Biochemist: Which surface of the enamine deaminase RidA does this nanobody cover? Both chains are numbered sequentially, with no antibody numbering scheme.

The target is: MKKKVHPLYYGGKKQKFARSVVSGGFIFLSGSSGRTIETGEVSSNDVTEQTKVALDKVTLALAEAGSNLEHIVKMTIYLRNMKDYQAMRDAEFQYYQNHCPSLAEDPPASTVVQVVSLSKPSMLVEFDAIAILPDD

The starting nanobody is: QVQLVESGGALVQPGGSLRLSCAASGFTSSINAGSWYRQAPGKEREWVAAILLSSGMSSYEDSVKGRFTISRDDARNTVYLQMNSLKPEDTAVYYCARIARKDKHAITYWGQGTQVTVSS

In silico complex, binder last:
């Protein structure tokens, strides 16, 4: 089965990694953070707001690949500080409840770890999602 | 029955503008990403732009960023694609798609397409 690569560009320059890769009926998303698409900067120091921005970016990347939130099967979540765990989980659940209640009922497999750093100092959270392509 | 109907495709000269519309009907609930794709002859369908109808957050394929704007009119249940500075490379059939809730599930619905041709 061939892979499909959805490239990532900043300012017209192709990045050395993809936005997503589709292969074998799976969609592998690059990490989604609280960096806004418009500026590439983090616009809030609140982990709840960064979670909402990250999941909006996951939603848009899934649409690009021909899928949607319901088809997420795995989330790996990187936190700068584990003190933010409950706030992040509350925001994640509320996001699913608002946008795709079936995912709130039957959530994806999930791993959360604290990391020493993310690629920008202001990033508090990053979501790494695996989803499936839906049947037509 | 859910329907998505694209309109606004036309023949235009390079540098011209068009506005595509995607009117949605028959939706009973709102799970709301609206998007545009295009397919040129002999090529695979490619994503162009998407908007989250709940927040207005939008994203664009890099080759159209700054030239195309996706927007919405919630009262008319319509998503638009404003295409400026059109190039021959933008020639394609443009399809809209909408992610919407059916019961508790998210389903992607597709329109039938509208032709955009950019040539002198």
């Amino acid at each position: 089965m061939k892979k499909k690569v959805h490239p990532l560009y900043y300012g017209g320059k192709k990045q050395k990694f993809a936005r997503s890769v589709v292969s074998g009926g799976f969609i592998f998303l690059s990490g989604s953070s609280g960096r806004t698409i418009e500026t590439g900067e983090v616009s809030s120091n609140d982990v709840t707001e960064q979670t909402k921005v990250a999941l909006d970016k996951v939603t848009l990347a899934l649409a690009e690949a021909g899928s949607n939130l319901e088809h997420i099967v795995k989330m790996t979540i990187y936190l700068r500080n584990m003190k933010d765990y409950q706030a992040m989980r509350d925001a994640e659940f509320q996001y699913y409840q608002n946008h795709c209640p079936s995912l709130a009922e039957d959530p994806p497999a999930s791993t959360v770890v604290q990391v020493v750093s993310l690629s920008k100092p202001s990033m508090l959270v990053e979501f790494d999602a695996i989803a499936i392509l839906p049947d037509d | 029955q859910v329907q998505l109907v694209e309109s606004g495709g036309a023949l235009v000269q390079p540098g011209g503008s068009l506005r595509l519309s995607c009117a949605a009907s028959g939706f009973t609930s709102s799970i709301n990403a609206g998007s545009w794709y295009r397919q040129a002859p002999g090529k695979e369908r490619e994503w162009v732009a998407a908007i989250l109808l709940s927040s207005g957050m939008s994203s664009y394929e890099d080759s159209v960023k700054g030239r195309f704007t996706i927007s919405r009119d919630d009262a008319r249940n319509t998503v638009y694609l404003q295409m400026n500075s059109l190039k021959p490379e933008d020639t394609a059939v443009y399809y809209c798609a909408r992610i919407a809730r059916k019961d508790k599930h998210a389903i992607t619905y597709w329109g039938q397409g509208t032709q955009v041709t950019v040539s002198s």

Structural biologist: It covers helices and neighbouring loops that mix acidic, polar and hydrophobic side chains. All structures here are predicted, and the binding outcomes are computed from them rather than measured.

Biochemist: What does A106L, in the nanobody's CDR3, do?

Structural biologist: Computed binding goes up sharply, and the replacement is carried forward. Alanine lies against target N68, and its backbone hydrogen-bonds to N68 and E70. Leucine gives up the bond to N68 but keeps the rest and reaches target C100. Its larger hydrophobic side chain probably fills space that alanine leaves empty.

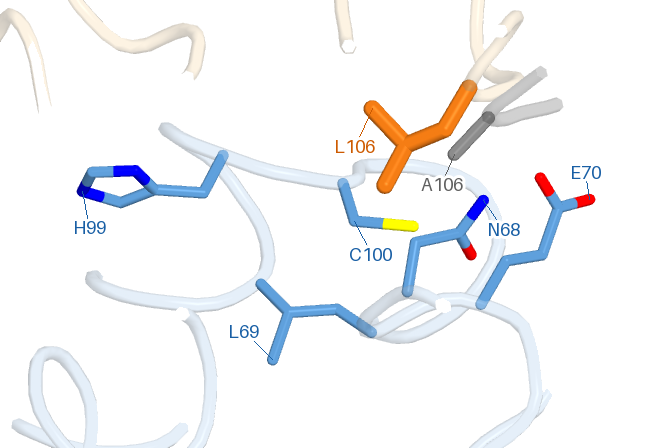
A106L near target N68, E70 and C100, with the old side chain gray, the new one orange and target residues blue. These views use one predicted model apiece and draw its polar contacts as dashes; the discussion ignores those that don't recur across predictions.

Biochemist: And L106H at the same position?

Structural biologist: It ranks far lower than the leucine design. Histidine keeps the contacts with target E70 and C100 and hydrogen-bonds to S102, but leaves N68. Binder K104 also loses its backbone bonds to target S102 and its contact with P101, so the new bond seems a poor trade.

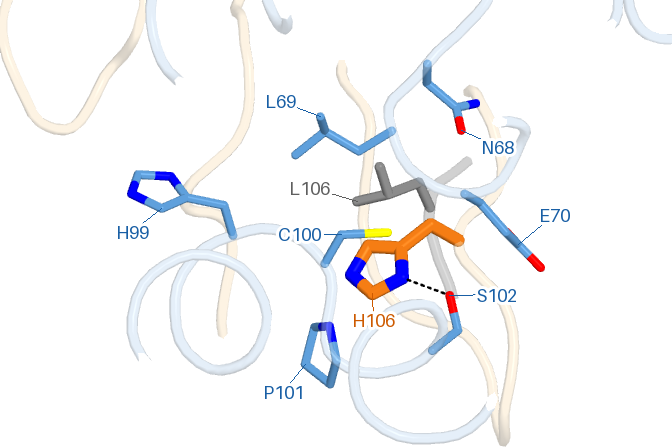
L106H with target N68, E70, C100 and S102.

Biochemist: How does S58D in CDR2 fare?

Structural biologist: Predicted affinity is essentially unchanged, so serine stays. It only grazes target I37 and L60, while aspartate sits near target E38. Those like charges could repel, but no clear penalty appears.

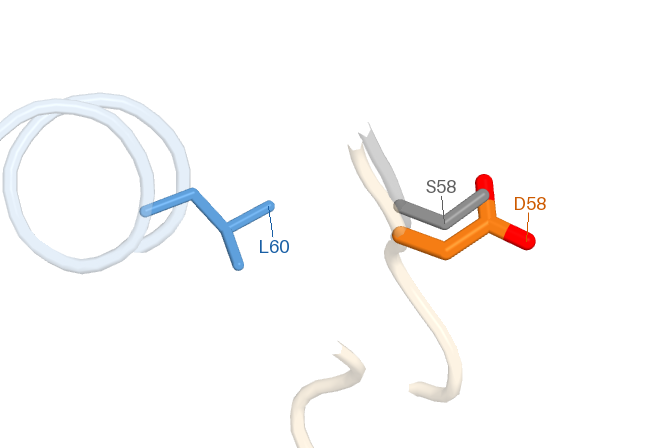
S58D beside target L60.

Biochemist: What about L106R in CDR3?

Structural biologist: This variant underperforms badly in silico. Arginine still meets target N68 and C100, and hydrogen-bonds to N68, but the backbone bond to E70 disappears. Binder K104 loses contacts with target P101 and S102, while binder D62 approaches target P7 and the like-charged E64. The long, charged side chain may shift how the nanobody sits.

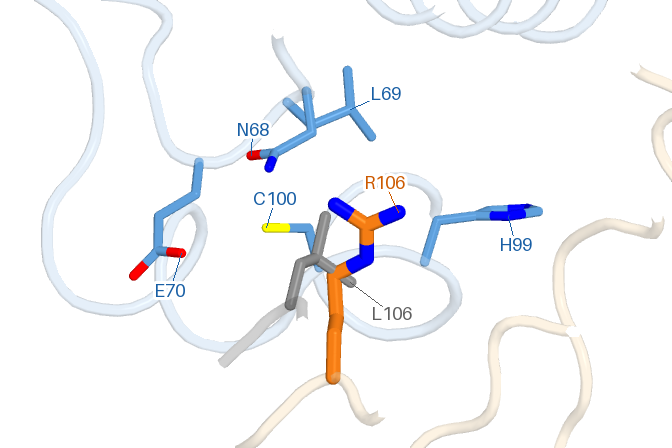
L106R with target N68, E70 and C100.

Biochemist: And the opposite charge, L106D?

Structural biologist: Computed binding goes down steeply. Aspartate keeps the backbone bond to target E70 and bonds to S102, but abandons the packing against N68 and C100 and puts a negative charge beside E70. Binder K104 loses its backbone bonds to S102. Gains elsewhere, including a salt bridge from binder R101 to target E105, apparently cannot compensate.

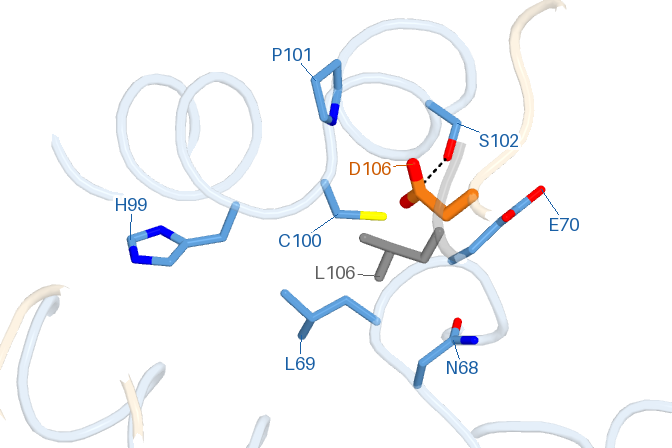
L106D with target N68, E70, C100 and S102.

Biochemist: What happens with L52F in CDR2?

Structural biologist: It is predicted to diminish binding greatly. Leucine rests against D56, T59 and L60 on a target helix. Phenylalanine keeps those and adds target H99, so the contacts alone don't explain the drop. The rigid ring may simply fit less comfortably.

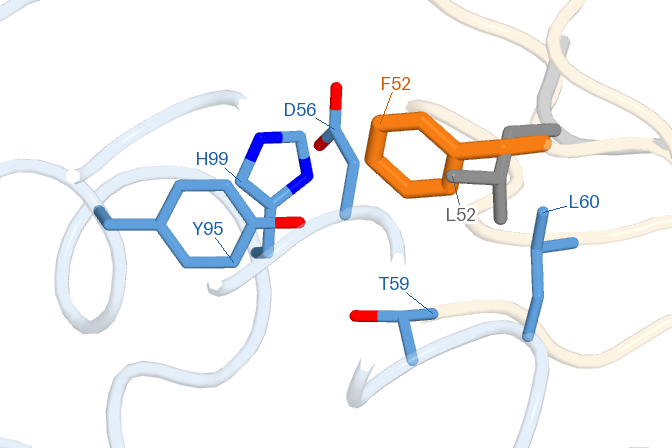
L52F among target D56, T59, L60 and H99.

Biochemist: How about G34A in CDR1?

Structural biologist: It ranks level with the best design so far and is not kept. Neither residue makes a lasting contact with the target, so the extra methyl group seems to have little to offer.

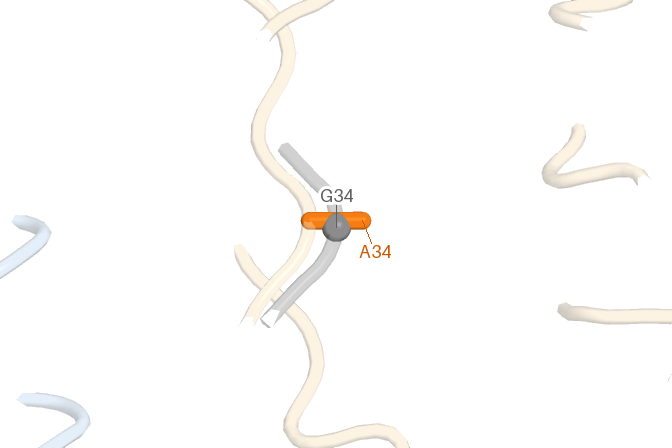
G34A, with no target residue close enough to be drawn.

Biochemist: What does S54E do in CDR2?

Structural biologist: Predicted affinity increases, and it joins A106L in the best design so far. Serine only brushes target D56 and H99, whereas glutamate hydrogen-bonds to H99. Its extra length probably brings an acceptor within reach of the histidine ring.

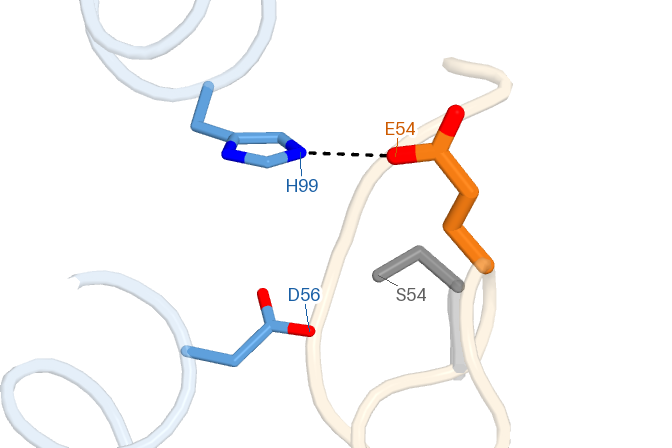
S54E with target D56 and H99.

Biochemist: And I51V, in the same loop?

Structural biologist: Computed binding holds steady, and isoleucine remains. Both side chains make only glancing contact with target L60, so trimming a carbon presumably costs little.

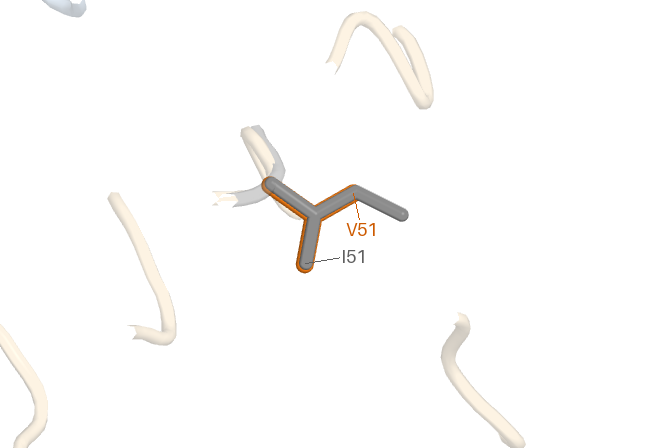
I51V, shown without any target residues.

Biochemist: How does I99L in CDR3 compare?

Structural biologist: It outperforms the best design so far in silico and is carried forward. Isoleucine skims target A63, S67 and N68, while leucine settles against N68. The two are the same size, so moving the branch point farther from the backbone likely improves the fit.

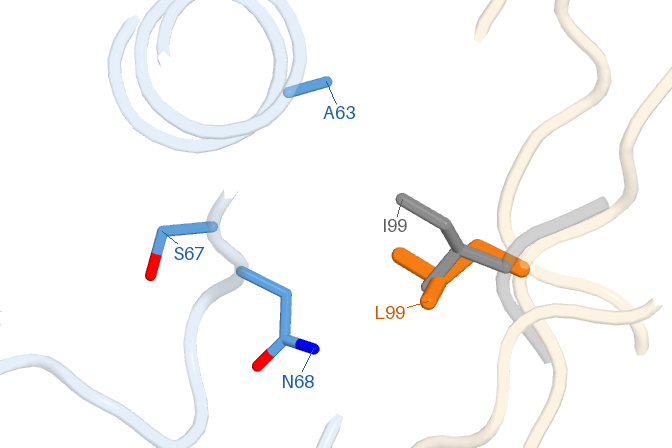
I99L near target A63, S67 and N68.

Biochemist: What comes of N32L in CDR1?

Structural biologist: The ranking hardly moves, so asparagine is retained. It lies against target H99 and hydrogen-bonds to that residue's backbone. Leucine loses the bond but touches both H99 and target T59, which may be an even exchange of polar bonding for packing.

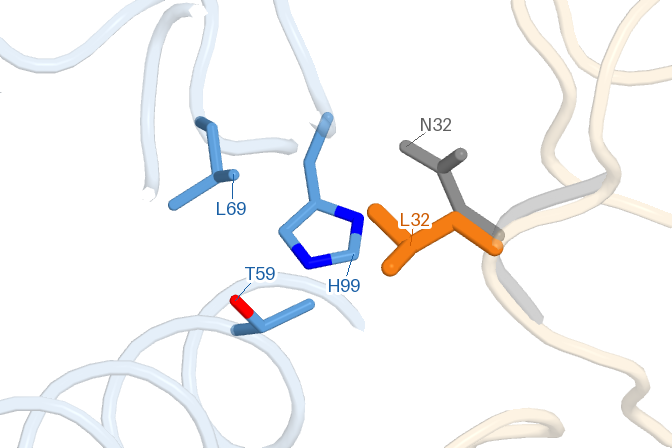
N32L with target T59, L69 and H99.

Biochemist: And S55H in CDR2?

Structural biologist: Predicted affinity decreases markedly. Serine hydrogen-bonds to target D56, which histidine scarcely contacts, and binder M57 loses touch with target V53. A small hydroxyl suits a nearby carboxylate, and the bulky ring probably cannot adopt the same geometry.

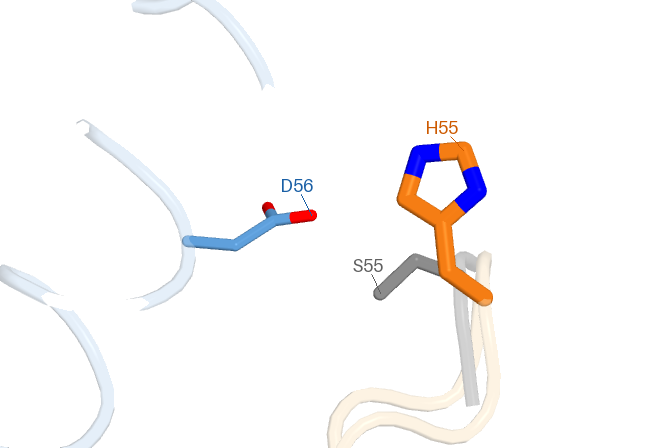
S55H beside target D56.

Biochemist: Back in CDR3, what does L106T do?

Structural biologist: It ranks far below the best design so far. Threonine preserves the backbone bond to target E70 but loses the packing against N68 and C100, perhaps because it is too short. Binder R101 also parts from target N98 and H99, and binder M57 from target V53.

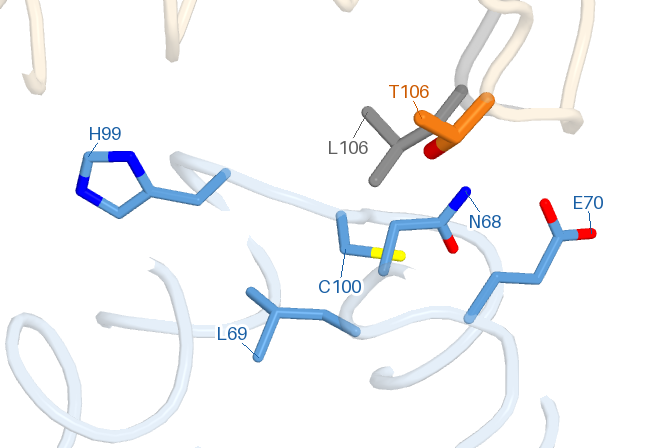
L106T with target N68, E70 and C100.

Biochemist: What about an aromatic replacement there, L106Y?

Structural biologist: Computed binding falls a long way. Tyrosine lies against target H99, C100 and P101 and hydrogen-bonds to the backbone of H99 and C100. However, leucine's contacts with N68 and E70 vanish, binder R101 loses target N98 and H99, and binder K104 loses P101. The ring seems to gain its contacts at its neighbours' expense.

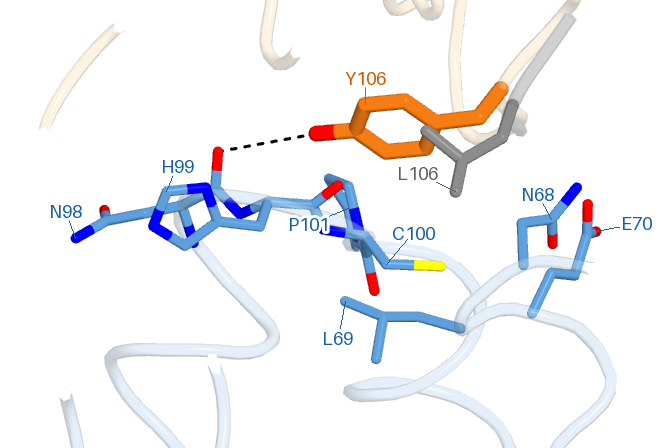
L106Y with target N68, E70, H99, C100 and P101.

Biochemist: How does S55G in CDR2 fare?

Structural biologist: It is predicted to diminish binding, so serine stays. Glycine has no hydroxyl to offer target D56 and makes no persistent target contact, and binder M57 again loses target V53. Together with S55H, this suggests that the serine's hydrogen bond helps position the loop.

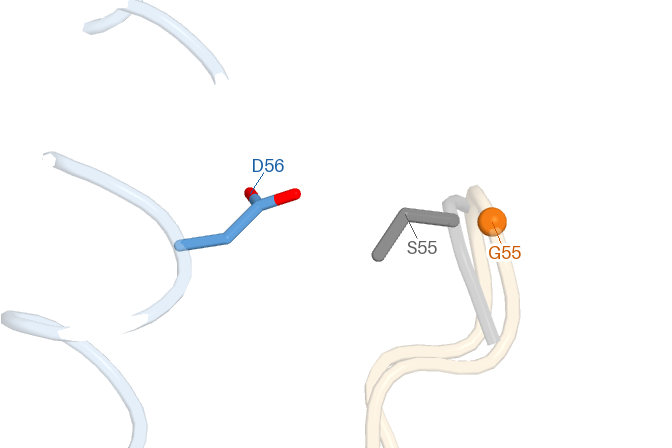
S55G beside target D56.

Biochemist: Which design ranks highest overall?

Structural biologist: The one carrying A106L, S54E and I99L. It ranks far higher than the start, and its interface is predicted with confidence.

Its sequence is: QVQLVESGGALVQPGGSLRLSCAASGFTSSINAGSWYRQAPGKEREWVAAILLESGMSSYEDSVKGRFTISRDDARNTVYLQMNSLKPEDTAVYYCARLARKDKHLITYWGQGTQVTVSS

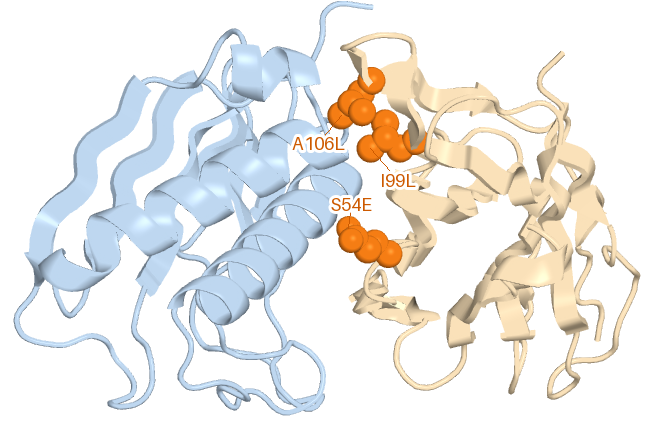
The whole final complex, with the target pale blue, the binder pale orange and the side chains changed by S54E, I99L and A106L as orange spheres.

Biochemist: So what does this target want from a binder?

Structural biologist: In CDR3, the predictions favor leucine at 99 and 106, both against target N68. Of the residues tried at 106, only leucine combines packing against N68 and C100 with the backbone bond to E70. In CDR2, they favor leucine at 52 against the target helix, glutamate at 54 to reach target H99, and a small hydrogen-bond donor at 55 for target D56.

Other modelled contacts go untested by replacement. Binder M57 spreads across target I37, V53, D56, K57 and L60. Binder R101 bonds to the backbone of target N98, binder K104 engages target S102 and E105, and binder H105 bonds to target E70. From the framework, W47 meets target E64, while D62 and K65 meet target Y9.

The replacements tried at binder positions 32, 34, 51 and 58 make little computed difference. The predictions argue against phenylalanine at 52, removing the hydroxyl at 55, and short, polar, charged or aromatic residues at 106, even when they bring new hydrogen bonds.